# Shaping a nanobody against NAD(P)H-dependent oxidoreductase subunit E

An arginine on one of its helices gives a positive charge to the site studied here on bacterial NAD(P)H-dependent oxidoreductase subunit E. The binder is a nanobody, a single antibody domain with the binding loops CDR1, CDR2 and CDR3. Every structure and every effect on binding described here is computed, not measured.

Target sequence, possibly one domain of the protein: MTLEFSPENKKEVEWLISRYPTKQAATLPVLHVAQQQFGWISHDVMNLVAKTLDEPVSRVEDVVTFYTMFHQHEVGKYHFQVCHTLGCAINGASQVVDYLEKKCGVKCGEGRSADGKFSIVKVECLGSCGTAPMLQLNDDYHENLTKEKIDALITACK

Starting nanobody: QVQLQESGGGLVQAGGSLRLSCAASGSILSFINMDWDRQAPGKQRELVATIDFFGGTYYADSVKGRFTISRDNAKNTVYLQMNSLKPEDTAVYYCNALEYHGLHGRTRYWGQGTQVTVSS

In silico complex, binder last:
């Protein structure tokens, strides 16, 4: 499969490459642009990034597998990032994950549900644990979660 | 929402040194890159130094060996140590930082700039 950056992301990538003194300096930002466009860093995405940076694909793969910030599994249309930092864990983050797994039909950290609709991961760095339990659904923060709030979120996911 | 504030600019004789600071109003742990750019009168803004999330540093050829970028995560501050300054280094120096969050959130924050003037 041949992938391409969108026109907007292609401009961003070209700017990133031109601004930094070496391609190595641009590797992380370019991978982030790719992840935001494609959702995760598949081997086809690694090939696109390697071609874009004029680097061996094995070099790109090393970076992707070394840095845990990059998704190596497909993400769903509705991607739940549940904070489980210590304060959030004390305030029920595991119960939120368990409930989401049951309601969405997907296991945390194992890619997307069969219909491609949902994915769930745990994250450590979302913000203040004073609003725990909390999660980020795609780009939106949801704080002080209750079962009722989670049900409403899932119902809104069409 | 993070604000970046530069300080440490001023007038210095050729051959001298200055240390620029860029203080963030919040944690810098979410930034994948923190950069120093400069813009001289009538010129395009150019990157002079960058430090990535893992501490890797990269420099424009015009400042290699003379400038050093560093970061202090506990103080939420990035520094640019400028040694052996030349009149050609005269510019407004800008701190900026790149943050990615969520699925589609990406934001580059810019400071207001600090003037560095190197007299012969």
């Amino acid at each position: 499969m041949t992938l391409e950056f969108s026109p907007e992301n292609k401009k961003e990538v070209e700017w990133l490459i031109s601004r930094y003194p070496t391609k190595q300096a641009a590797t992380l930002p370019v991978l982030h642009v790719a992840q935001q466009q494609f959702g995760w860093i598949s081997h086809d995405v690694m090939n696109l990034v390697a071609k874009t940076l004029d680097e061996p694909v094995s070099r790109v793969e090393d970076v992707v597998t070394f840095y845990t910030m990059f998704h190596q599994h497909e993400v769903g249309k509705y991607h739940f990032q549940v904070c489980h930092t210590l304060g959030c864990a004390i305030n029920g983050a595991s119960q939120v994950v368990d409930y989401l797994e049951k309601k969405c039909g997907v296991k945390c950290g194992e890619g997307r549900s069969a219909d491609g609709k949902f994915s769930i991961v745990k994250v450590e760095c979302l913000g203040s644990c004073g609003t725990a339990p909390m999660l980020q659904l795609n780009d939106d923060y949801h704080e002080n979660l209750t079962k009722e709030k989670i049900d409403a979120l899932i119902t809104a996911c069409k | 929402q993070v604000q970046l504030q530069e300080s440490g600019g001023g007038l210095v004789q050729a051959g001298g040194s200055l240390r620029l600071s860029c203080a963030a109003s919040g944690s810098i742990l979410s930034f994948i890159n923190m950069d120093w750019d400069r813009q001289a009168p009538g010129k395009q803004r150019e990157l002079v130094a960058t430090i990535d999330f893992f501490g890797g540093t990269y420099y424009a050829d015009s400042v290699k060996g003379r400038f050093t970028i560093s970061r202090d995560n506990a103080k939420n501050t990035v520094y640019l140590q400028m040694n052996s300054l030349k009149p050609e280094d005269t510019a407004v120096y800008y701190c900026n930082a790149l943050e990615y969050h969520g699925l589609h959130g990406r934001t580059r924050y810019w400071g207001q700039g600090t003037q560095v003037t190197v007299s012969s």

Residues are numbered sequentially along each chain, without an antibody numbering scheme. Each round mutates one nanobody residue and compares the result with the working design, the best so far. A mutation is carried forward only where stated.

## Round 1: Asp35 to Lys

What happens when this acidic CDR1 residue becomes basic?

Prediction: A large loss. Asp35 forms a salt bridge with target Arg19, and both hydrogen-bonds to and packs against target Tyr20. The lysine variant has no reliable pose, plausibly because the salt bridge is gone and positive charges now face each other.

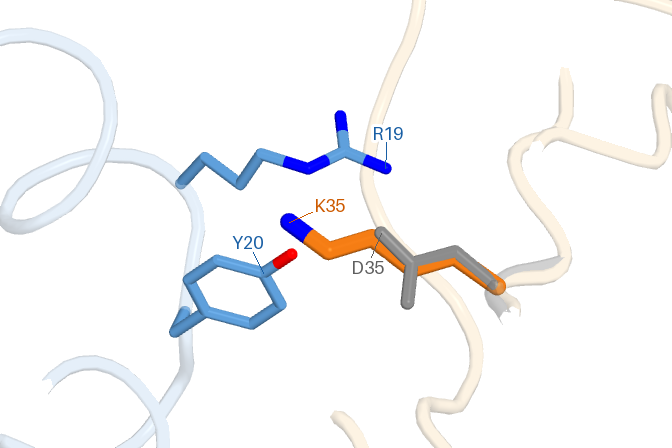
Asp35 (gray) to Lys (orange), overlaid on the earlier pose, with target Arg19 and Tyr20 (blue). In every panel, a dashed line is a polar contact in that particular model; the text counts only contacts that most of the models share.

## Round 2: Leu103 to Asp

How does a negative charge fare at this CDR3 position?

Prediction: The variant is inferior by the score. Leucine only grazes target Gln36, while aspartate grazes target Asp139. Bringing acids together may be unfavorable, and the design falls behind despite new packing of nanobody Ile32 on target Met69 and nanobody Arg106 on target His32.

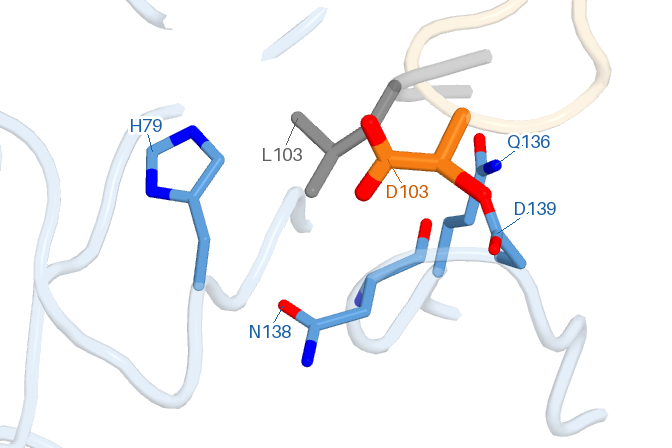
Leu103 to Asp, with target His79, Gln136, Asn138 and Asp139.

## Round 3: Tyr58 to Arg

What follows from exchanging this CDR2 ring for a long, charged chain?

Prediction: The mutant comes out far behind. Tyrosine rests against target Pro21, Gln24 and Ala25, whereas arginine yields no trustworthy placement. A flexible chain probably cannot stand in for the broad, flat ring on this uncharged patch.

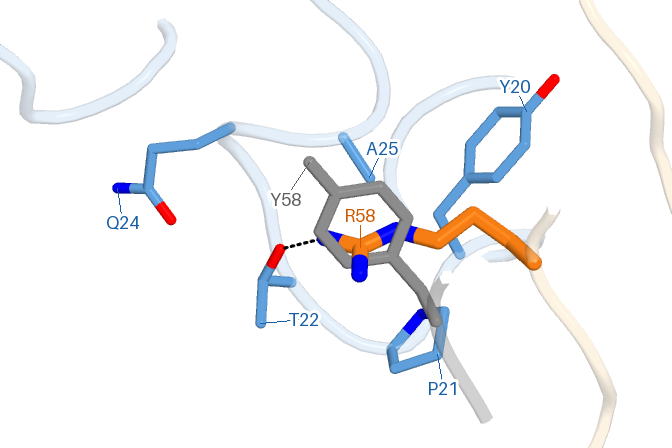
Tyr58 to Arg, with target Tyr20, Pro21, Thr22, Gln24 and Ala25.

## Round 4: Asp35 to Thr

How does a small, neutral, polar residue do here?

Prediction: It is much inferior by the score, and the complex cannot be modelled with confidence. Threonine could hydrogen-bond to target Tyr20 but cannot form a salt bridge with target Arg19. Repulsion therefore seems not to be the whole explanation for round 1.

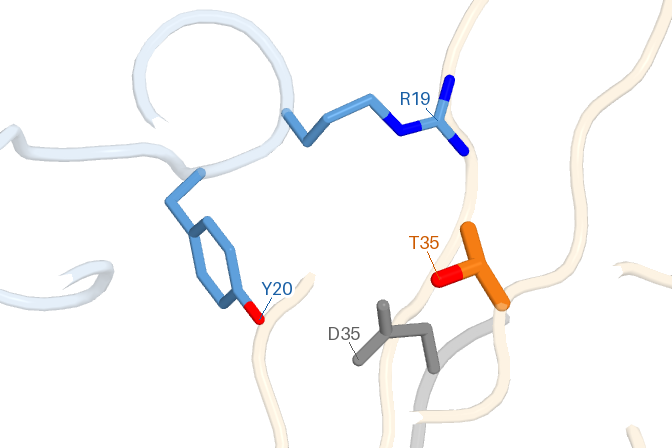
Asp35 to Thr, with target Arg19 and Tyr20.

## Round 5: Tyr100 to Thr

What is the effect of shrinking this CDR3 side chain?

Prediction: The two designs are about level, so tyrosine stays. It hydrogen-bonds to the backbone of target Pro29 and packs against target His32 and Gln36, while threonine only brushes target His32 and Met69. The tyrosine contacts apparently bring little net benefit in this design.

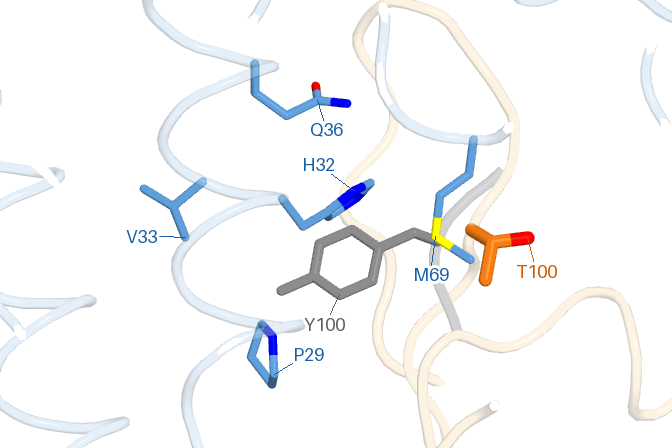
Tyr100 to Thr, with target Pro29, His32, Val33, Gln36 and Met69.

## Round 6: Leu103 to Val

What does a shorter hydrophobic residue do in this loop?

Prediction: This is a loss, and the variant's pose is uncertain. Leucine's light touch on target Gln36 does not explain it. Valine branches closer to the backbone, which might alter the shape of CDR3.

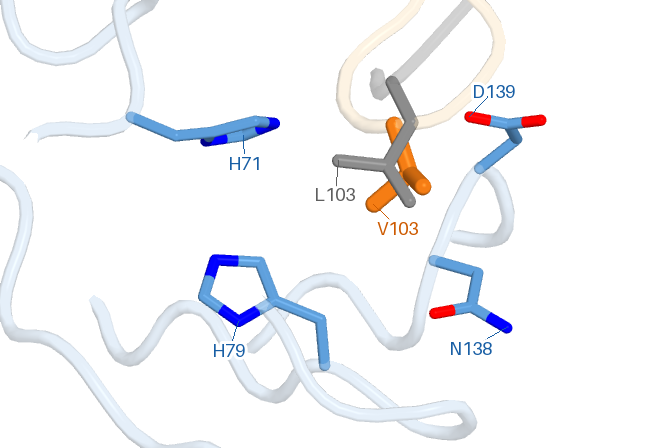
Leu103 to Val, with target His71, His79, Asn138 and Asp139.

## Round 7: Phe53 to Ile

How does an aliphatic side chain compare with this CDR2 ring?

Prediction: Isoleucine comes out ahead and enters the working design. Both residues pack against target Met69, and nanobody Ile32 now reaches that methionine too. The smaller side chain may let neighboring hydrophobic groups settle closer together.

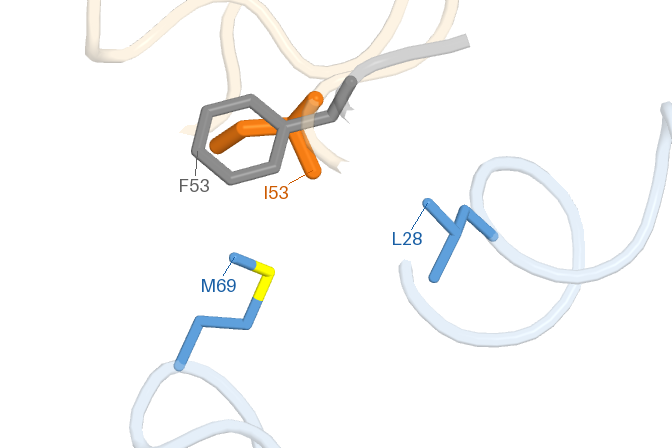
Phe53 to Ile, with target Leu28 and Met69.

## Round 8: Tyr100 to Ile

What happens with a branched hydrocarbon at position 100?

Prediction: There is essentially no change, and tyrosine is kept. Isoleucine packs on target His32 and Met69, giving up the bond to the target Pro29 backbone and the contact with target Gln36.

Nanobody Leu103 and Arg106 gain packing on target His71 and His32, respectively. Meanwhile, nanobody Ile32 leaves target His32, nanobody Ile53 leaves target Met69, and nanobody Gly105 loses its backbone bond to target Gln36. These shifts seem to cancel.

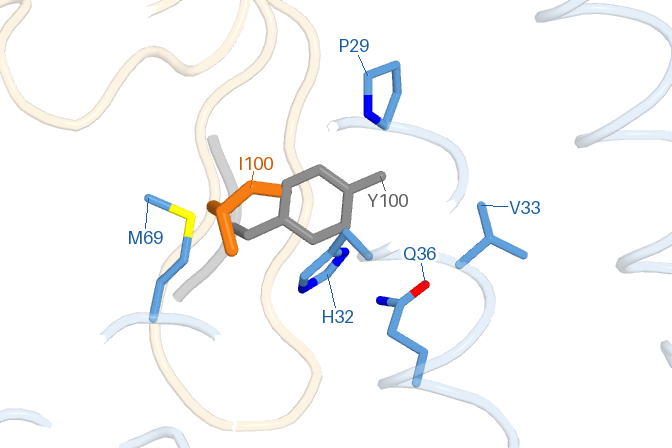
Tyr100 to Ile, with target Pro29, His32, Val33, Gln36 and Met69.

## Round 9: Asp35 to Glu

What if the charge stays and the side chain lengthens?

Prediction: The variant falls far behind, with no dependable pose. Glutamate's extra methylene probably displaces the carboxylate from the spot where aspartate engages both Arg19 and Tyr20 of the target. Geometry appears to matter along with charge.

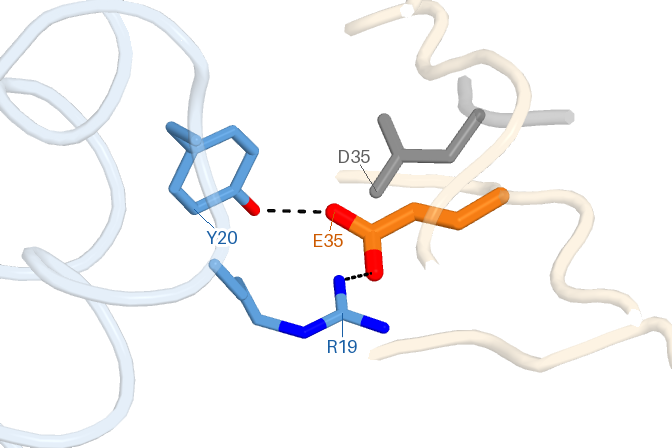
Asp35 to Glu, with target Arg19 and Tyr20.

## Round 10: His104 to Tyr

How does a larger ring fare at this CDR3 position?

Prediction: A gain, and Tyr104 joins the working design. Histidine hydrogen-bonds to target Asp139 through its side chain and backbone. Tyrosine instead packs against target Gln35, Gln36, Gly39 and His71 and hydrogen-bonds to the Gly39 backbone. Covering this patch while anchoring a polar group likely accounts for the gain.

Elsewhere, nanobody Ile53 moves from target Met69 to Tyr67, and nanobody Phe54 picks up target Phe66. Target Met69 exchanges nanobody Ile32 for Tyr100, and nanobody Asp52 leaves target Leu28.

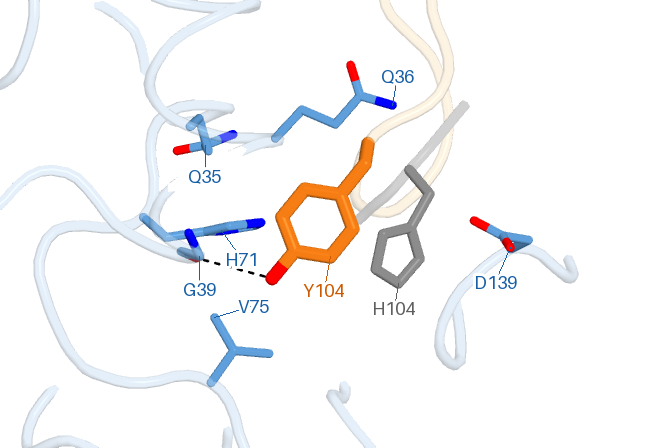
His104 to Tyr, with target Gln35, Gln36, Gly39, His71, Val75 and Asp139.

## Round 11: Tyr104 to Arg

What does a positive charge do at the same position?

Prediction: Arginine is far inferior by the score. It makes a salt bridge with target Asp139 but abandons tyrosine's patch and the bond to target Gly39. Nanobody Ile53, Phe54 and Leu98 also lose packing on target Tyr67, Phe66 and Pro29, respectively. The ion pair and some new packing elsewhere seem a poor exchange for the ring's fit.

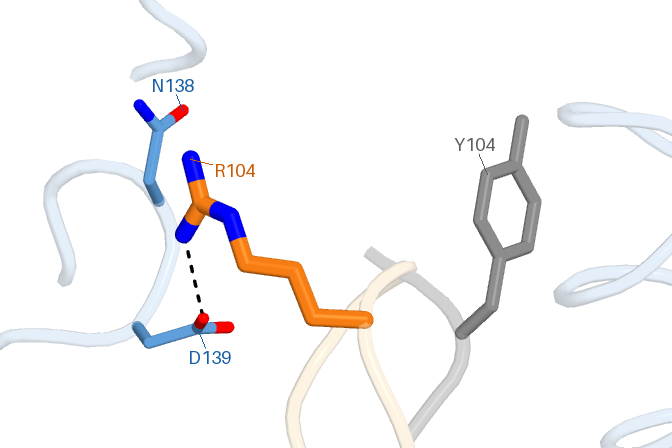
Tyr104 to Arg, with the earlier binder overlaid on the new pose, beside target Asn138 and Asp139.

## Round 12: His101 to Tyr

What comes of the histidine-to-tyrosine exchange elsewhere in CDR3?

Prediction: This mutant comes out behind. Histidine has no steady target contact, and tyrosine merely skims target Gln36, Gln136, Asp139 and Tyr141. Nanobody Gly102 gains a backbone bond to target Gln136, but nanobody Leu103 loses its bond to target His71, and nanobody Tyr104 slips off target Gln35. The larger ring may disturb better-placed neighbors.

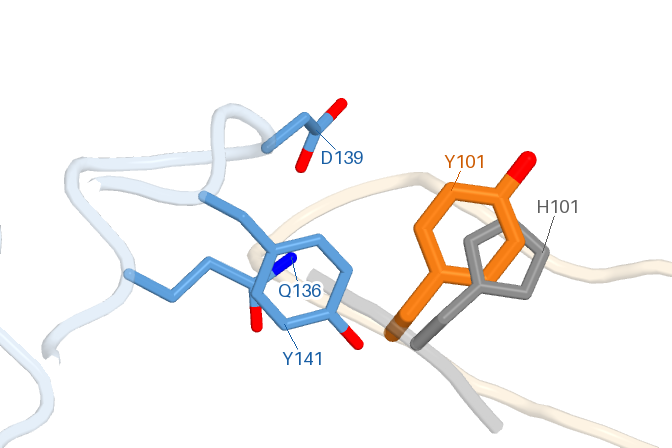
His101 to Tyr, with target Gln136, Asp139 and Tyr141.

## Round 13: Ile32 to Val

What is the effect of removing one carbon from this CDR1 residue?

Prediction: The loss is large. Isoleucine packs against target Leu28, His32 and Tyr67, and valine keeps the first two while trading Tyr67 for Pro29. Valine may fill the hydrophobic space less well, although the contacts alone do not explain so big a drop.

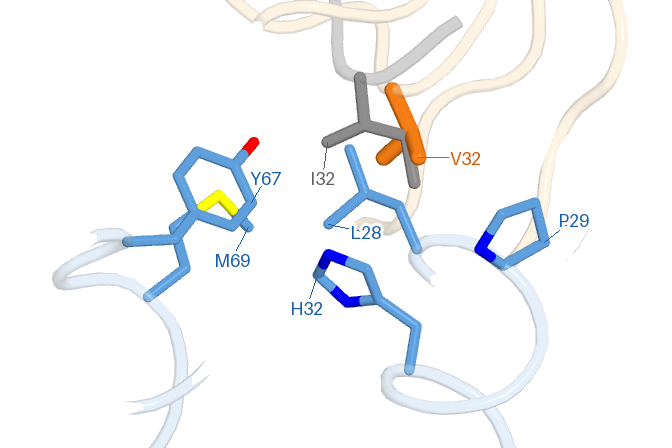
Ile32 to Val, with target Leu28, Pro29, His32, Tyr67 and Met69.

## Round 14: Leu98 to Asn

How does a polar residue of similar size do at this CDR3 position?

Prediction: It is inferior by the score. Leucine packs on target Pro29, whereas asparagine only grazes target His32. Nanobody Asn33 gains a hydrogen bond to target Tyr20, but packing on target Phe66 and Tyr67 and the Leu103 backbone bond to target His71 disappear. The proline's nonpolar ring probably prefers a hydrocarbon partner.

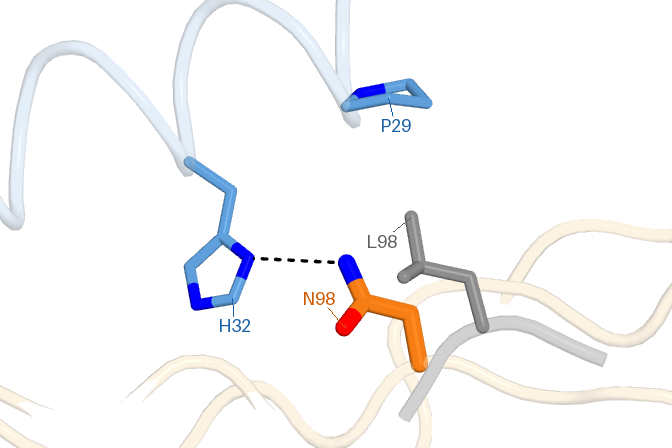
Leu98 to Asn, with target Pro29 and His32.

## Round 15: Tyr58 to Leu

What happens with an aliphatic side chain at position 58?

Prediction: Leucine comes out far behind, without a credible pose. Taken with round 3, this suggests that target Pro21, Gln24 and Ala25 favor tyrosine's shape and reach, and that hydrophobicity alone is insufficient.

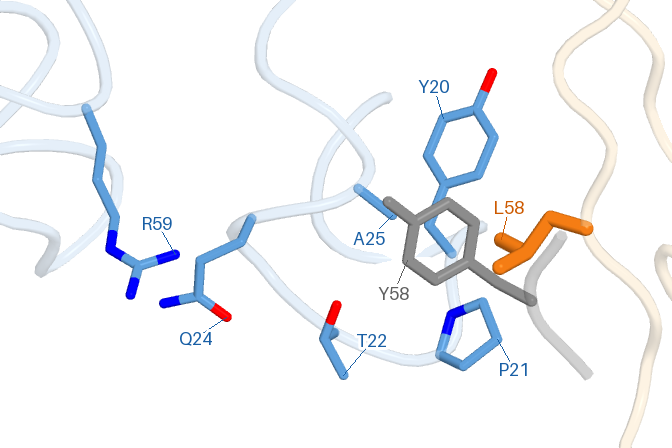
Tyr58 to Leu, with target Tyr20, Pro21, Thr22, Gln24, Ala25 and Arg59.

## Round 16: Tyr100 to Asn

How does a small amide fare at position 100?

Prediction: A large loss results. By now tyrosine packs on target His32 and Met69 and hydrogen-bonds to target Gln35, and asparagine retains only the packing. Nanobody Leu103 shifts from target His71, His79 and Asn138 to Gln35 and Gly39. That rearrangement may be the main cost, since polar threonine was tolerated here in an earlier design.

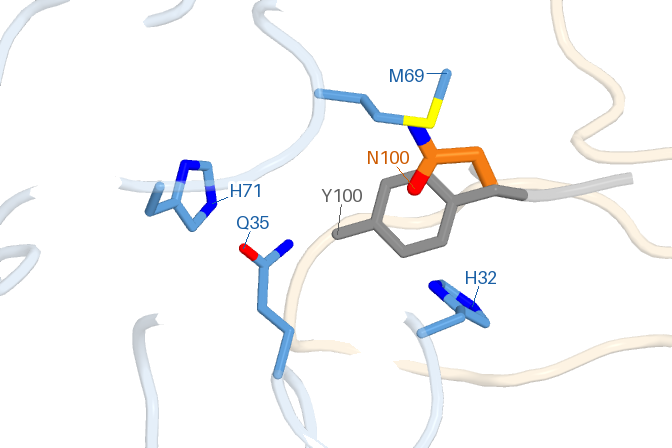
Tyr100 to Asn, with target His32, Gln35, Met69 and His71.

## Round 17: Tyr100 to Ile

What does the mutation from round 8 do with Tyr104 present?

Prediction: It is superior by the score and is carried forward. Isoleucine gives up the bond to target Gln35 and packs on target His32 and Tyr67, in place of His32 and Met69. Nanobody Ile32 moves from target His32 to Pro29, nanobody Asp52 regains target Leu28, and nanobody Arg106 hydrogen-bonds to target His32.

Only position 104 distinguishes this background from that of round 8. Tyr104 plausibly seats the loop so that a compact hydrophobic residue fits better.

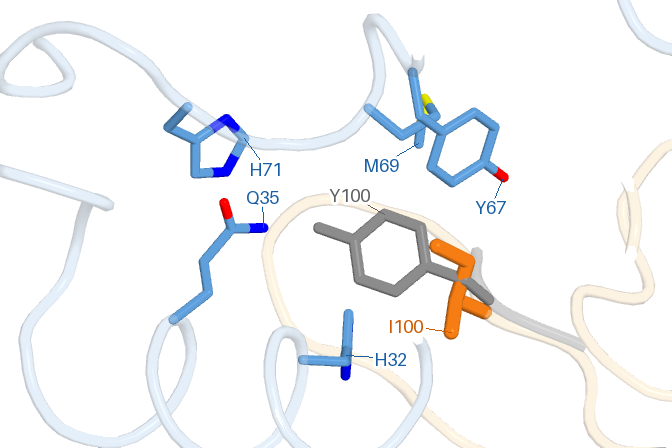
Tyr100 to Ile, with target His32, Gln35, Tyr67, Met69 and His71.

## Round 18: Asp35 to Val

How does a small hydrophobic residue do at position 35?

Prediction: The variant is far inferior by the score, and its placement is unreliable. Valine offers neither a charge for target Arg19 nor a hydrogen bond for target Tyr20, likely leaving both poorly partnered.

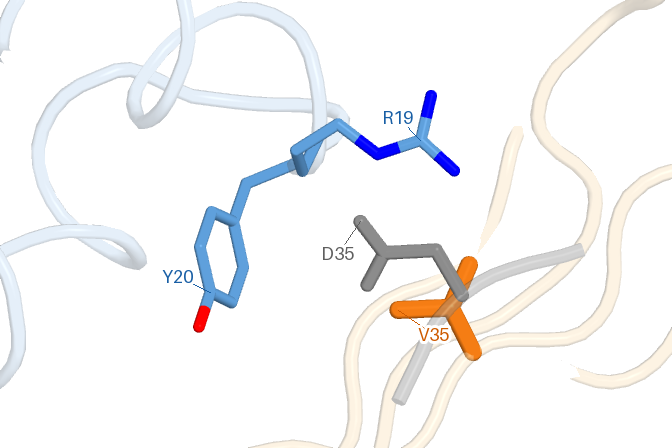
Asp35 to Val, with target Arg19 and Tyr20.

## The resulting design

The best design comes from round 17 and carries Phe53 to Ile, His104 to Tyr and Tyr100 to Ile. It shows a large predicted gain over the start, with a confidently modelled interface.

Final nanobody: QVQLQESGGGLVQAGGSLRLSCAASGSILSFINMDWDRQAPGKQRELVATIDIFGGTYYADSVKGRFTISRDNAKNTVYLQMNSLKPEDTAVYYCNALEIHGLYGRTRYWGQGTQVTVSS

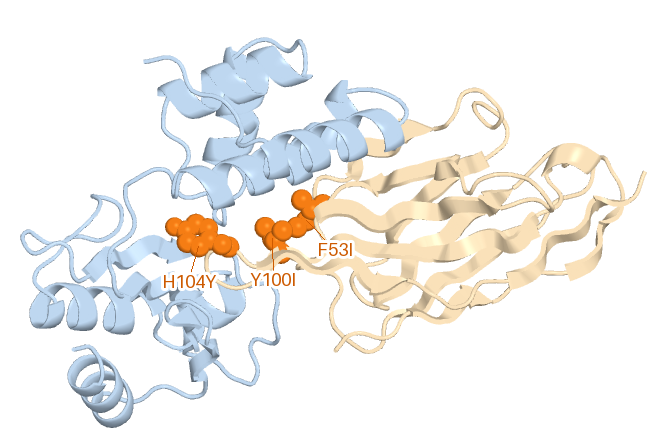
The final complex, with the target pale blue, the binder pale orange and the side chains that differ from the start as orange spheres.

## What this target wants from a binder

The predictions favor aspartate at nanobody position 35, facing target Arg19 and Tyr20. Lysine, threonine, glutamate and valine all bring large predicted losses there. Nanobody Asp37 and Asn96 also engage Arg19, though neither is tested. Beside this polar center, nanobody Tyr58 is favored over arginine or leucine against target Pro21 and Ala25.

The target surface formed by Leu28, Pro29, Phe66 and Tyr67 is predicted to suit well-fitted hydrophobic side chains: nanobody Ile32, Ile53, Leu98 and Ile100, along with the untested Phe54. The advantage of Ile100 appears only once Tyr104 is present.

In CDR3, the predictions favor tyrosine at 104, covering target Gln35, Gln36 and His71 and bonding to the Gly39 backbone, with leucine kept at 103 and histidine at 101. They disfavor shortening Ile32, placing asparagine at 98 or 100, and giving up the fitted ring at 104 for a salt bridge.